How does a small helical protein hold on to the face of a β-sheet? The site here, on a DUF4440 domain-containing protein from Planctomycetota, mixes greasy side chains with amides and hydroxyls, so a binder must cover the former without stranding the latter. Every structure and binding effect that follows is a computed estimate, still in need of experimental confirmation.

The target: MITADDVMELGLEFWELTSTHAPMESVRSMFITPTILIPSGELMSLETHHAMHRGFRDQSHVWRTMNVQTISEAPQRVLAVGSVDWTASFTNGRPGRIQAVVGETWVIERGSDDRLRWTMYWSNSIDLAEGSAEFDPDT

The 65-residue starting binder: DFLDLDILKDILDFILNNDKKDDDFRKQYKKIAKTIFKRLEDFDDFDDDDDEESKLMKKAKKILK

Backbone model:
């Protein structure tokens, strides 16, 4: 059974790996298909996403909400819809900080090895707070 | 590097069957469903009006307006 706590822990593990710029293999193993969907629904490779995050430092991810619904029992699969507070500074000397609420829409599957992996990872919205540095995932 | 269409259909079906949940998540789910619906329309080659996919798309069109 895949719970909201399981989903939130998986997300925090992934974000820790991206925030510390872990080897690509560490994050790739967390995905069935190594792709990320940006708000428009367009695809970004996991490699591109990981490379983009090398431009950030001092990142913080704090869950606001998480709703999990089982959509398949064989394989065990859930739809997870939630929101997270994301903040980050830049590594290139650019001033300011990203301050955003990110909507996450995920499909997560439990494999035969008992590991949870993303079959869909969609950051379906990125809402910048007043005072946030500009950020557009299409750039 | 492509999204599994069966997963998209499952998500859309789930949202449409739960579209009367609380107001806070209804707006977020509606936006998600509209994006999925548009993506499915772009790849739709189903001409059979009686199959489950065709019924799903008709229901989606009605609810997402």
């Amino acid at each position: 059974m895949i719970t909201a706590d399981d989903v939130m822990e998986l997300g925090l593990e992934f974000w820790e790996l991206t925030s510390t710029h872990a080897p690509m293999e560490s994050v790739r193993s967390m995905f069935i298909t190594p792709t990320i969907l940006i708000p428009s629904g367009e695809l970004m490779s996991l490699e591109t996403h990981h490379a983009m995050h090398r431009g950030f430092r001092d990142q913080s991810h704090v869950w606001r909400t998480m709703n999990v619904q089982t959509i398949s029992e064989a394989p065990q699969r859930v739809l997870a819809v939630g929101s997270v507070d994301w903040t980050a500074s830049f590594t290139n000397g650019r001033p300011g900080r990203i301050q955003a609420v990110v909507g996450e829409t995920w499909v997560i599957e439990r494999g035969s090895d008992d590991r949870l992996r993303w079959t869909m990872y969609w950051s379906n919205s990125i809402d910048l707070a007043e005072g946030s540095a500009e950020f557009d995932p299409d750039t | 590097d492509f999204l599994d269409l069966d997963i998209l259909k499952d998500i859309l079906d789930f949202i449409l069957n739960n579209d009367k949940k609380d107001d806070d998540f209804r707006k977020q789910y509606k936006k998600i469903a509209k994006t999925i619906f548009k993506r499915l329309e772009d790849f739709d080659d189903f001409d059979d009006d009686d199959d489950e996919e065709s019924k799903l798309m008709k229901k989606a069109k009605k609810i997402l307006k």

The binder's first helix lays Ile7, Ile11 and Phe14 over the target's Gln69, Ile71, Leu79, Val107 and Met120. Its second helix runs past the target's Asn67, Val81, Thr105 and Trp122. This is our initial working design.

We begin with Ile11Lys/Arg39Lys. The binder's Ile11 rests on the target's Leu79, Val107 and Met120, while Arg39 hydrogen-bonds to the backbone of target Gly41. Predicted binding is weaker, and no reliable pose emerges. Burying a charge among hydrophobic residues is plausibly costly, though either substitution could contribute.

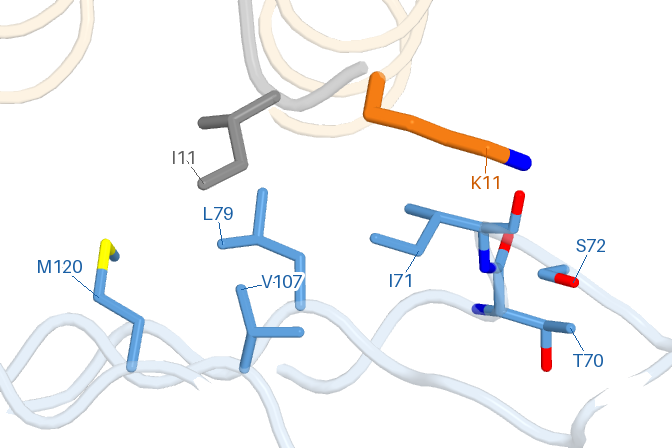
Ile11Lys overlaid on the earlier pose near Leu79, Val107 and Met120, with the old side chain gray, the new one orange and target residues blue. Each close-up shows one of several predicted models, with close polar atoms joined by dashes; the description keeps to bonds found in a majority of the models.

Next, Phe2Lys/Ile11Met changes the same isoleucine and a loop residue that grazes target Thr33 and Leu43. Computed binding goes down, with the placement uncertain. Methionine is greasy too, so shape may matter at position 11.

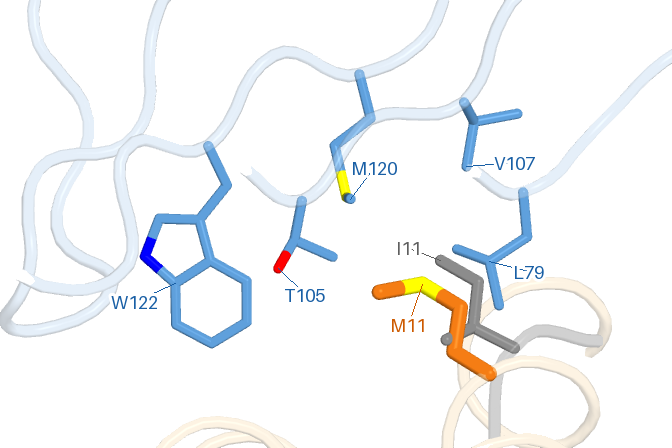
Ile11Met beside the target's Leu79, Val107 and Met120.

Ile11Gly/Arg39Met revisits the binder's contacts with that hydrophobic patch and with target Gly41. The modelled interaction gets weaker and has no dependable geometry. Glycine offers nothing to pack and tends to loosen helices, while methionine cannot donate arginine's hydrogen bond.

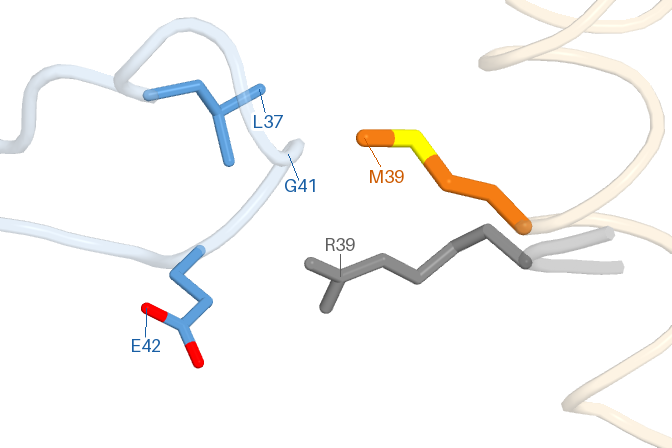
Arg39Met near the target's Leu37, Gly41 and Glu42.

Phe25Thr/Tyr29Val replaces two rings, which lie on target Asn67 and Val81 respectively. Predicted affinity is essentially unchanged, and the working design stays. Neither new residue keeps a steady contact, but the binder shifts and its Asp10 reaches target Ile71 and Ser72, perhaps compensating.

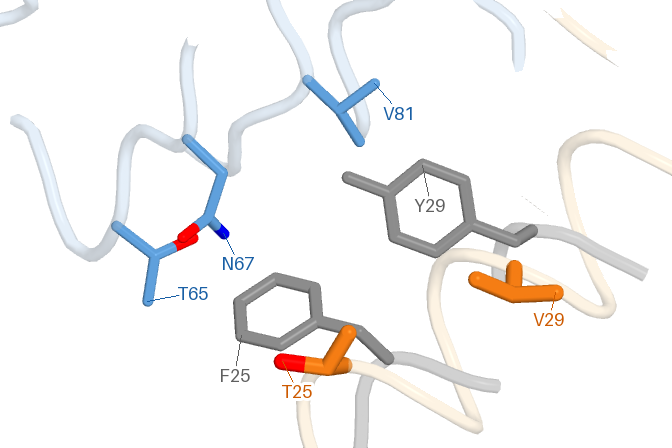
Phe25Thr/Tyr29Val with the target's Thr65, Asn67 and Val81.

In Phe25Gln/Gln28Trp, the outgoing residues touch target Asn67 and Val81. The pair is predicted to impair binding. Without a trustworthy pose, we can only suspect that tryptophan is too bulky here.

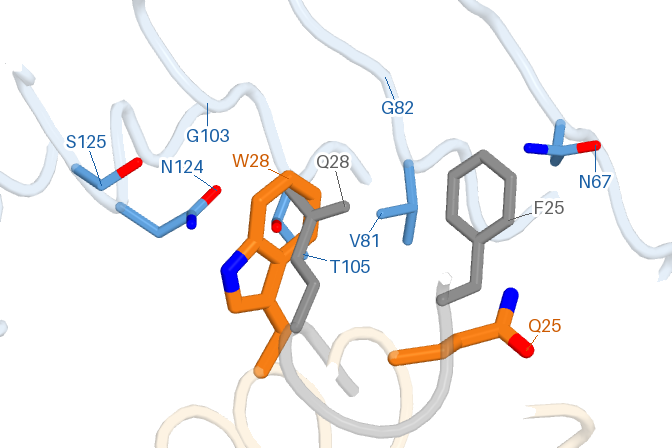
Phe25Gln/Gln28Trp near the target's Asn67, Val81, Gly82 and Asn124.

Asp24Glu/Gln28Glu alters that same glutamine on target Val81, plus an aspartate with no steady contact. Predicted binding is stronger, and this becomes the working design. Glu28 still lies on Val81, and Glu24 stays clear of the target. Elsewhere, binder Tyr29 gains a hydrogen bond to target Asn67, and binder Ile36 meets target Trp122. Glutamate suits helices better than aspartate does, which may help seat this one.

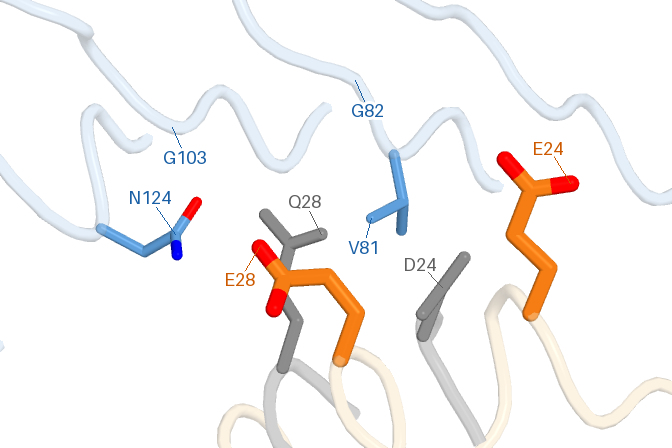
Asp24Glu/Gln28Glu with the target's Val81, Gly82 and Asn124.

Asp1Asn/Ile11Met takes a terminal residue that brushes target Pro34, Thr35, Leu43 and Ser45, together with the isoleucine on the hydrophobic patch. Computed binding goes down sharply, leaving no convincing pose. Methionine has now fared poorly with two different partners, which casts suspicion on it.

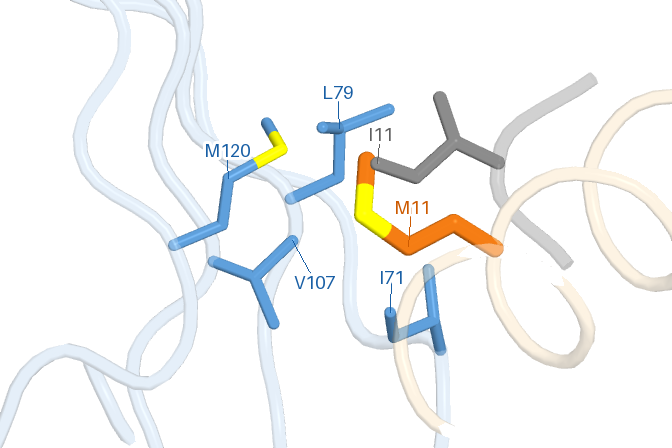
Ile11Met among the target's Ile71, Leu79, Val107 and Met120.

With Ile11Leu/Glu28Arg, we change the residues over target Leu79, Val107 and Met120 and over target Val81. Predicted affinity decreases, and the docking is uncertain. Leucine's different branching or the charge reversal could be responsible.

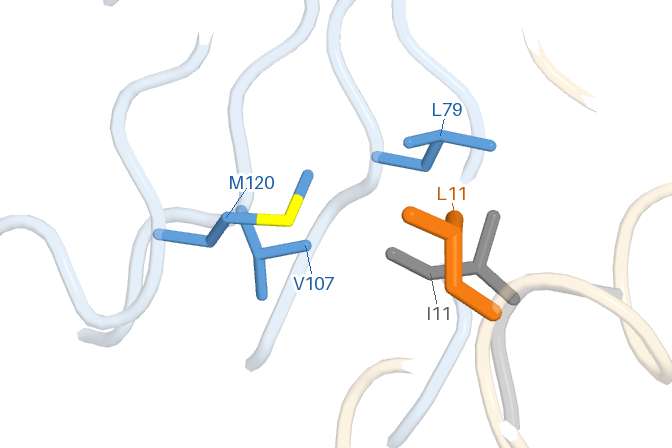
Ile11Leu overlaid on the earlier pose beside the target's Leu79, Val107 and Met120.

Now take Leu3His/Phe25Arg, where leucine contacts target Leu37 and Leu43, and phenylalanine covers target Asn67. The modelled interaction gets weaker. His3 makes no lasting contact, Arg25 only skims target Asn67 and Gln69, and binder Tyr29 loses its hydrogen bond to Asn67. Giving up two nonpolar contacts is a likely cause.

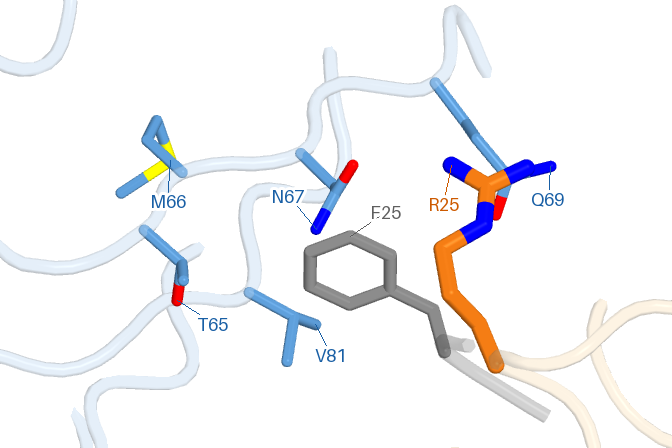
Phe25Arg near the target's Thr65, Asn67 and Gln69.

Phe14Val/Phe25Leu trims one ring lying on target Gln69 and Ile71 and another on target Asn67. Computed binding goes up, so both substitutions are kept. The smaller residues preserve those contacts, while binder Ile7, Asp10 and Ile15 gain contacts with target Val107, Ile71 and Leu79 respectively. Less bulk may let the first helix settle closer, offsetting a salt bridge lost between binder Arg39 and target Glu42.

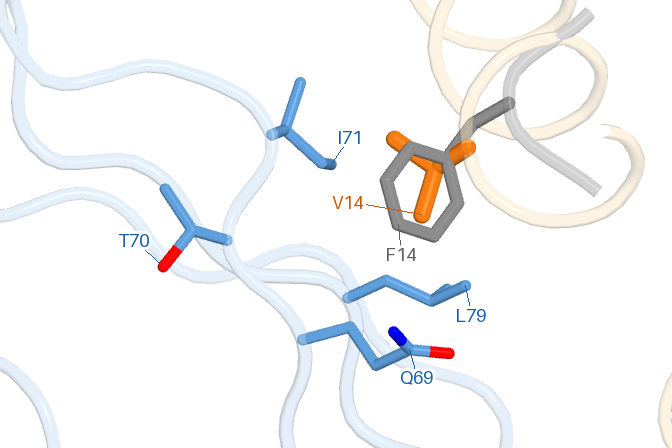
Phe14Val beside the target's Gln69, Ile71 and Leu79.

Then comes Tyr29Phe/Lys31Arg. The tyrosine hydrogen-bonds to target Asn67 and Gln69 and sits against Gln69 and Val81, whereas the lysine has no steady partner. Predicted affinity increases, and we carry the pair forward. Phe29 retains the packing, Arg31 lightly touches target Ser125 and Asp127, and binder Ile7 adds target Thr119 and Met120. The hydroxyl appears dispensable, perhaps because its bonds merely replace bonds to water.

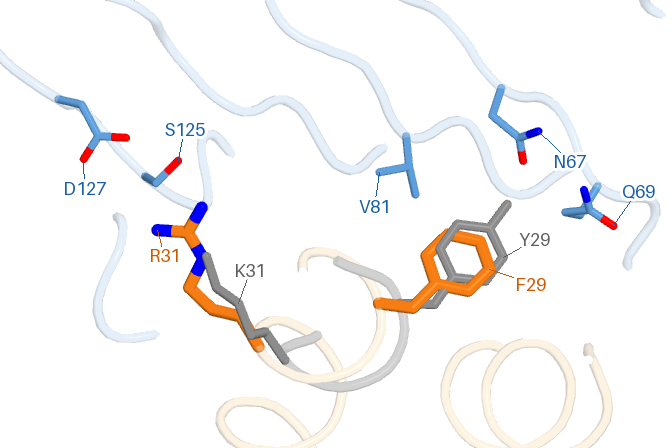
Tyr29Phe/Lys31Arg with the target's Asn67, Gln69, Val81, Ser125 and Asp127.

Phe2Tyr/Lys20Tyr changes two loop positions. Phe2 hydrogen-bonds through its backbone to target Thr35, and Lys20 just reaches target Asn67 and Gln69. Predicted binding is much weaker. No credible pose results, and the old contacts do not explain so large a drop.

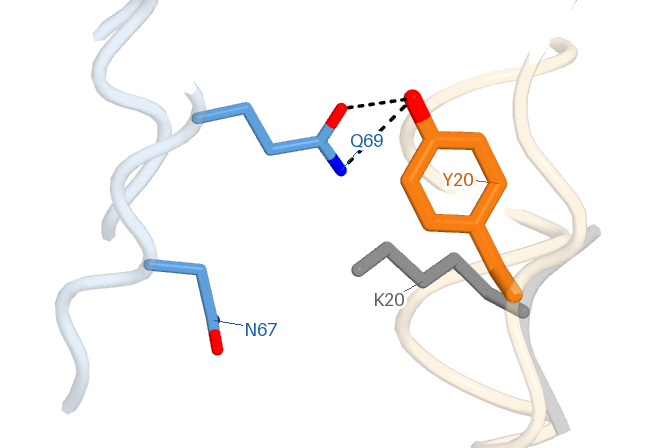
Lys20Tyr near the target's Asn67 and Gln69.

In Asp1Pro/Ile32Leu, the aspartate lies against target Leu43, and the isoleucine against target Val81, Thr105 and Trp122. Predicted affinity decreases steeply, with no well-defined pose. Leucine may fit that spot poorly, but the proline could equally be responsible.

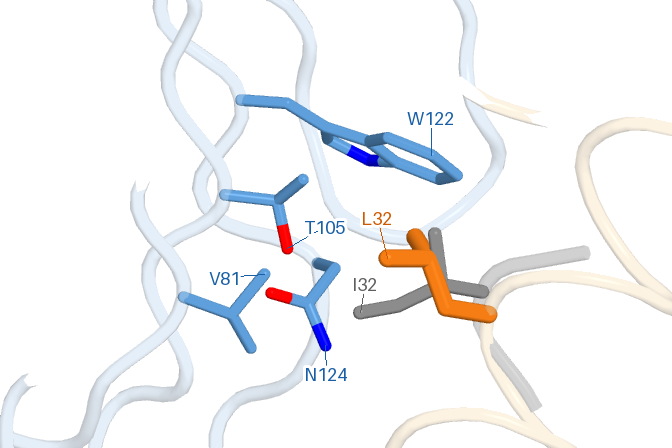
Ile32Leu among the target's Val81, Thr105 and Trp122.

Ile7Leu/Ile32Thr changes that same isoleucine and another resting on target Val107, Thr119 and Met120. This combination is predicted to improve binding and becomes the working design. The pose shifts, with Leu7 keeping Val107 and Met120, and Thr32 both touching and hydrogen-bonding to target Thr105. Binder Leu8 gains target Trp122 and binder Glu28 bonds to target Thr65, though its bond to target Asn124 goes, as does binder Arg39's to target Gly41. Threonine keeps isoleucine's β-branching and adds a hydroxyl, a plausible match for Thr105, but the credit belongs to the pair.

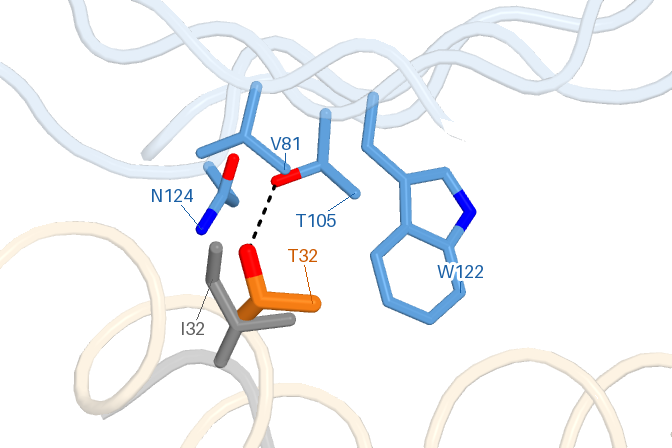
Ile32Thr with the target's Val81, Thr105, Trp122 and Asn124.

Leu3Ile/Arg39Ile replaces a leucine that now has no steady contact and an arginine stretched over target Leu37 and Trp122. The modelled interaction gets far weaker. Ile3 stays off the target, and Ile39 keeps only Trp122. Arginine's reach may matter, although one lost contact hardly explains the size of the effect.

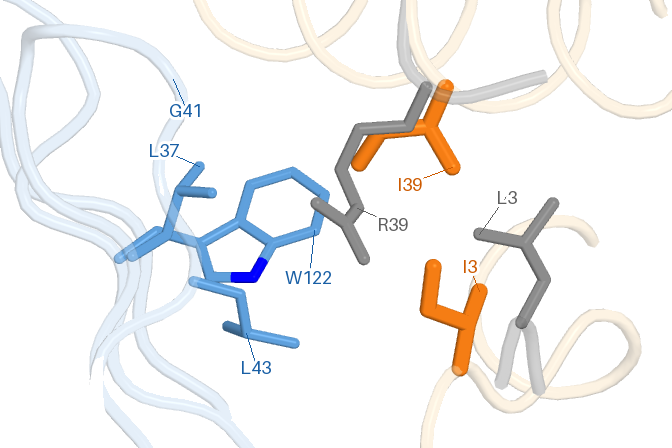
Leu3Ile/Arg39Ile near the target's Leu37, Leu43 and Trp122.

Ile11Val/Ile63Thr pairs the residue on target Leu79, Val107 and Met120 with a third-helix residue lacking steady target contact. Computed binding goes down a long way. Val11 touches only Leu79, Thr63 still contacts nothing, and binder Glu28 loses its bond to target Thr65. One carbon shorter, valine seems unable to span the patch.

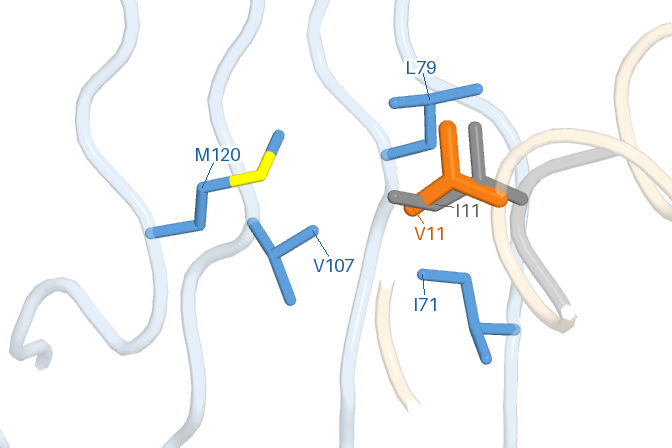
Ile11Val beside the target's Leu79, Val107 and Met120.

Leu3Ile/Lys21Asp changes two loop residues, neither in steady contact with the target. Predicted binding is far weaker. Ile3 finds target Leu37 and Met120 while Asp21 stays free, but binder Leu8, Asp10 and Val14 lose target Trp122, Ile71 and Leu79 respectively. The first helix may be unseated, though which substitution does this is unclear.

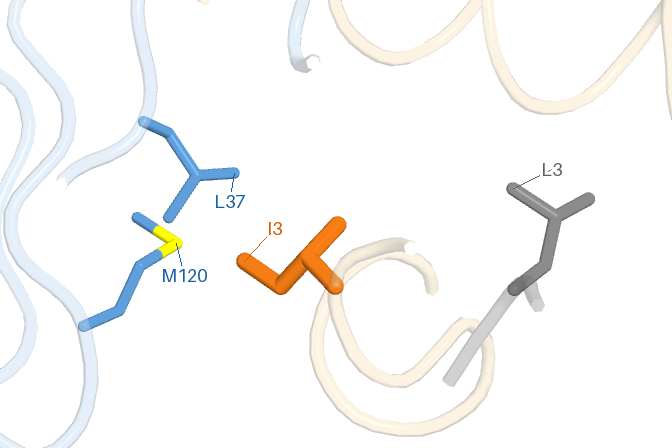
Leu3Ile near the target's Leu37 and Met120, with the old binder overlaid on the new pose.

Ile11Val/Asp45Lys couples the isoleucine on the hydrophobic patch with a loop aspartate that has no steady contact. The pair is predicted to impair binding severely. Lys45 gains no partner, and Val11 again holds only target Leu79. A new salt bridge between binder Arg31 and target Asp127 does not make up the difference. The same loss with two different partners points toward the valine.

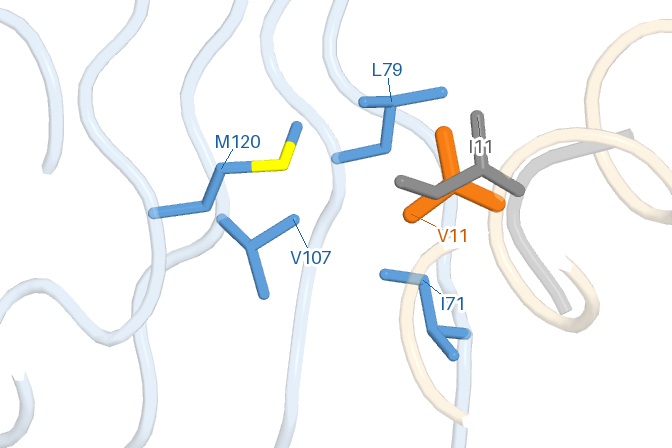
Ile11Val among the target's Ile71, Leu79, Val107 and Met120.

The best design overall is therefore the one reached with Ile7Leu/Ile32Thr, which also carries Phe14Val, Asp24Glu, Phe25Leu, Gln28Glu, Tyr29Phe and Lys31Arg. Its predicted binding is much stronger than the starting binder's, and its interface is modelled with confidence.

Its sequence: DFLDLDLLKDILDVILNNDKKDDELRKEFKRTAKTIFKRLEDFDDFDDDDDEESKLMKKAKKILK

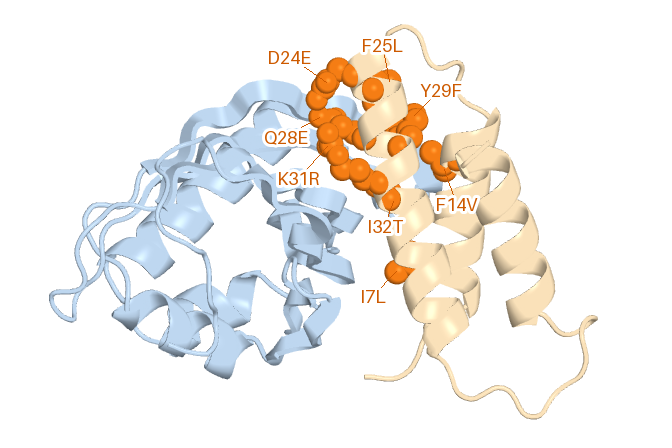
The final complex, with the target pale blue, the binder pale orange and side chains that differ from the start as orange spheres.

So what does this target want? The predictions favor a hydrophobic first helix centred on binder Ile11, which spans target Leu79, Val107 and Met120. Every variant replacing it fares worse, although each carries a second substitution. Around it, binder Leu7 covers target Val107 and Met120, Leu8 meets target Trp122, and a compact Val14 fits against target Gln69, Ile71 and Leu79.

On the second helix, the predictions favor binder Leu25 on target Asn67 and Phe29 on target Val81, with polar groups where partners are available: binder Glu28 for target Thr65 and Ser83, Thr32 for target Thr105, and Thr35 for target Asn124. Binder Ile36 and the long side chain of Arg39 cover target Trp122.

They argue against shortening, reshaping or charging binder position 11 and, more tentatively, against tryptophan or arginine at 28 and isoleucine at 3. Neither a bigger side chain nor an extra hydrogen bond guarantees stronger predicted binding, and even loop residues that hardly meet the target deserve care.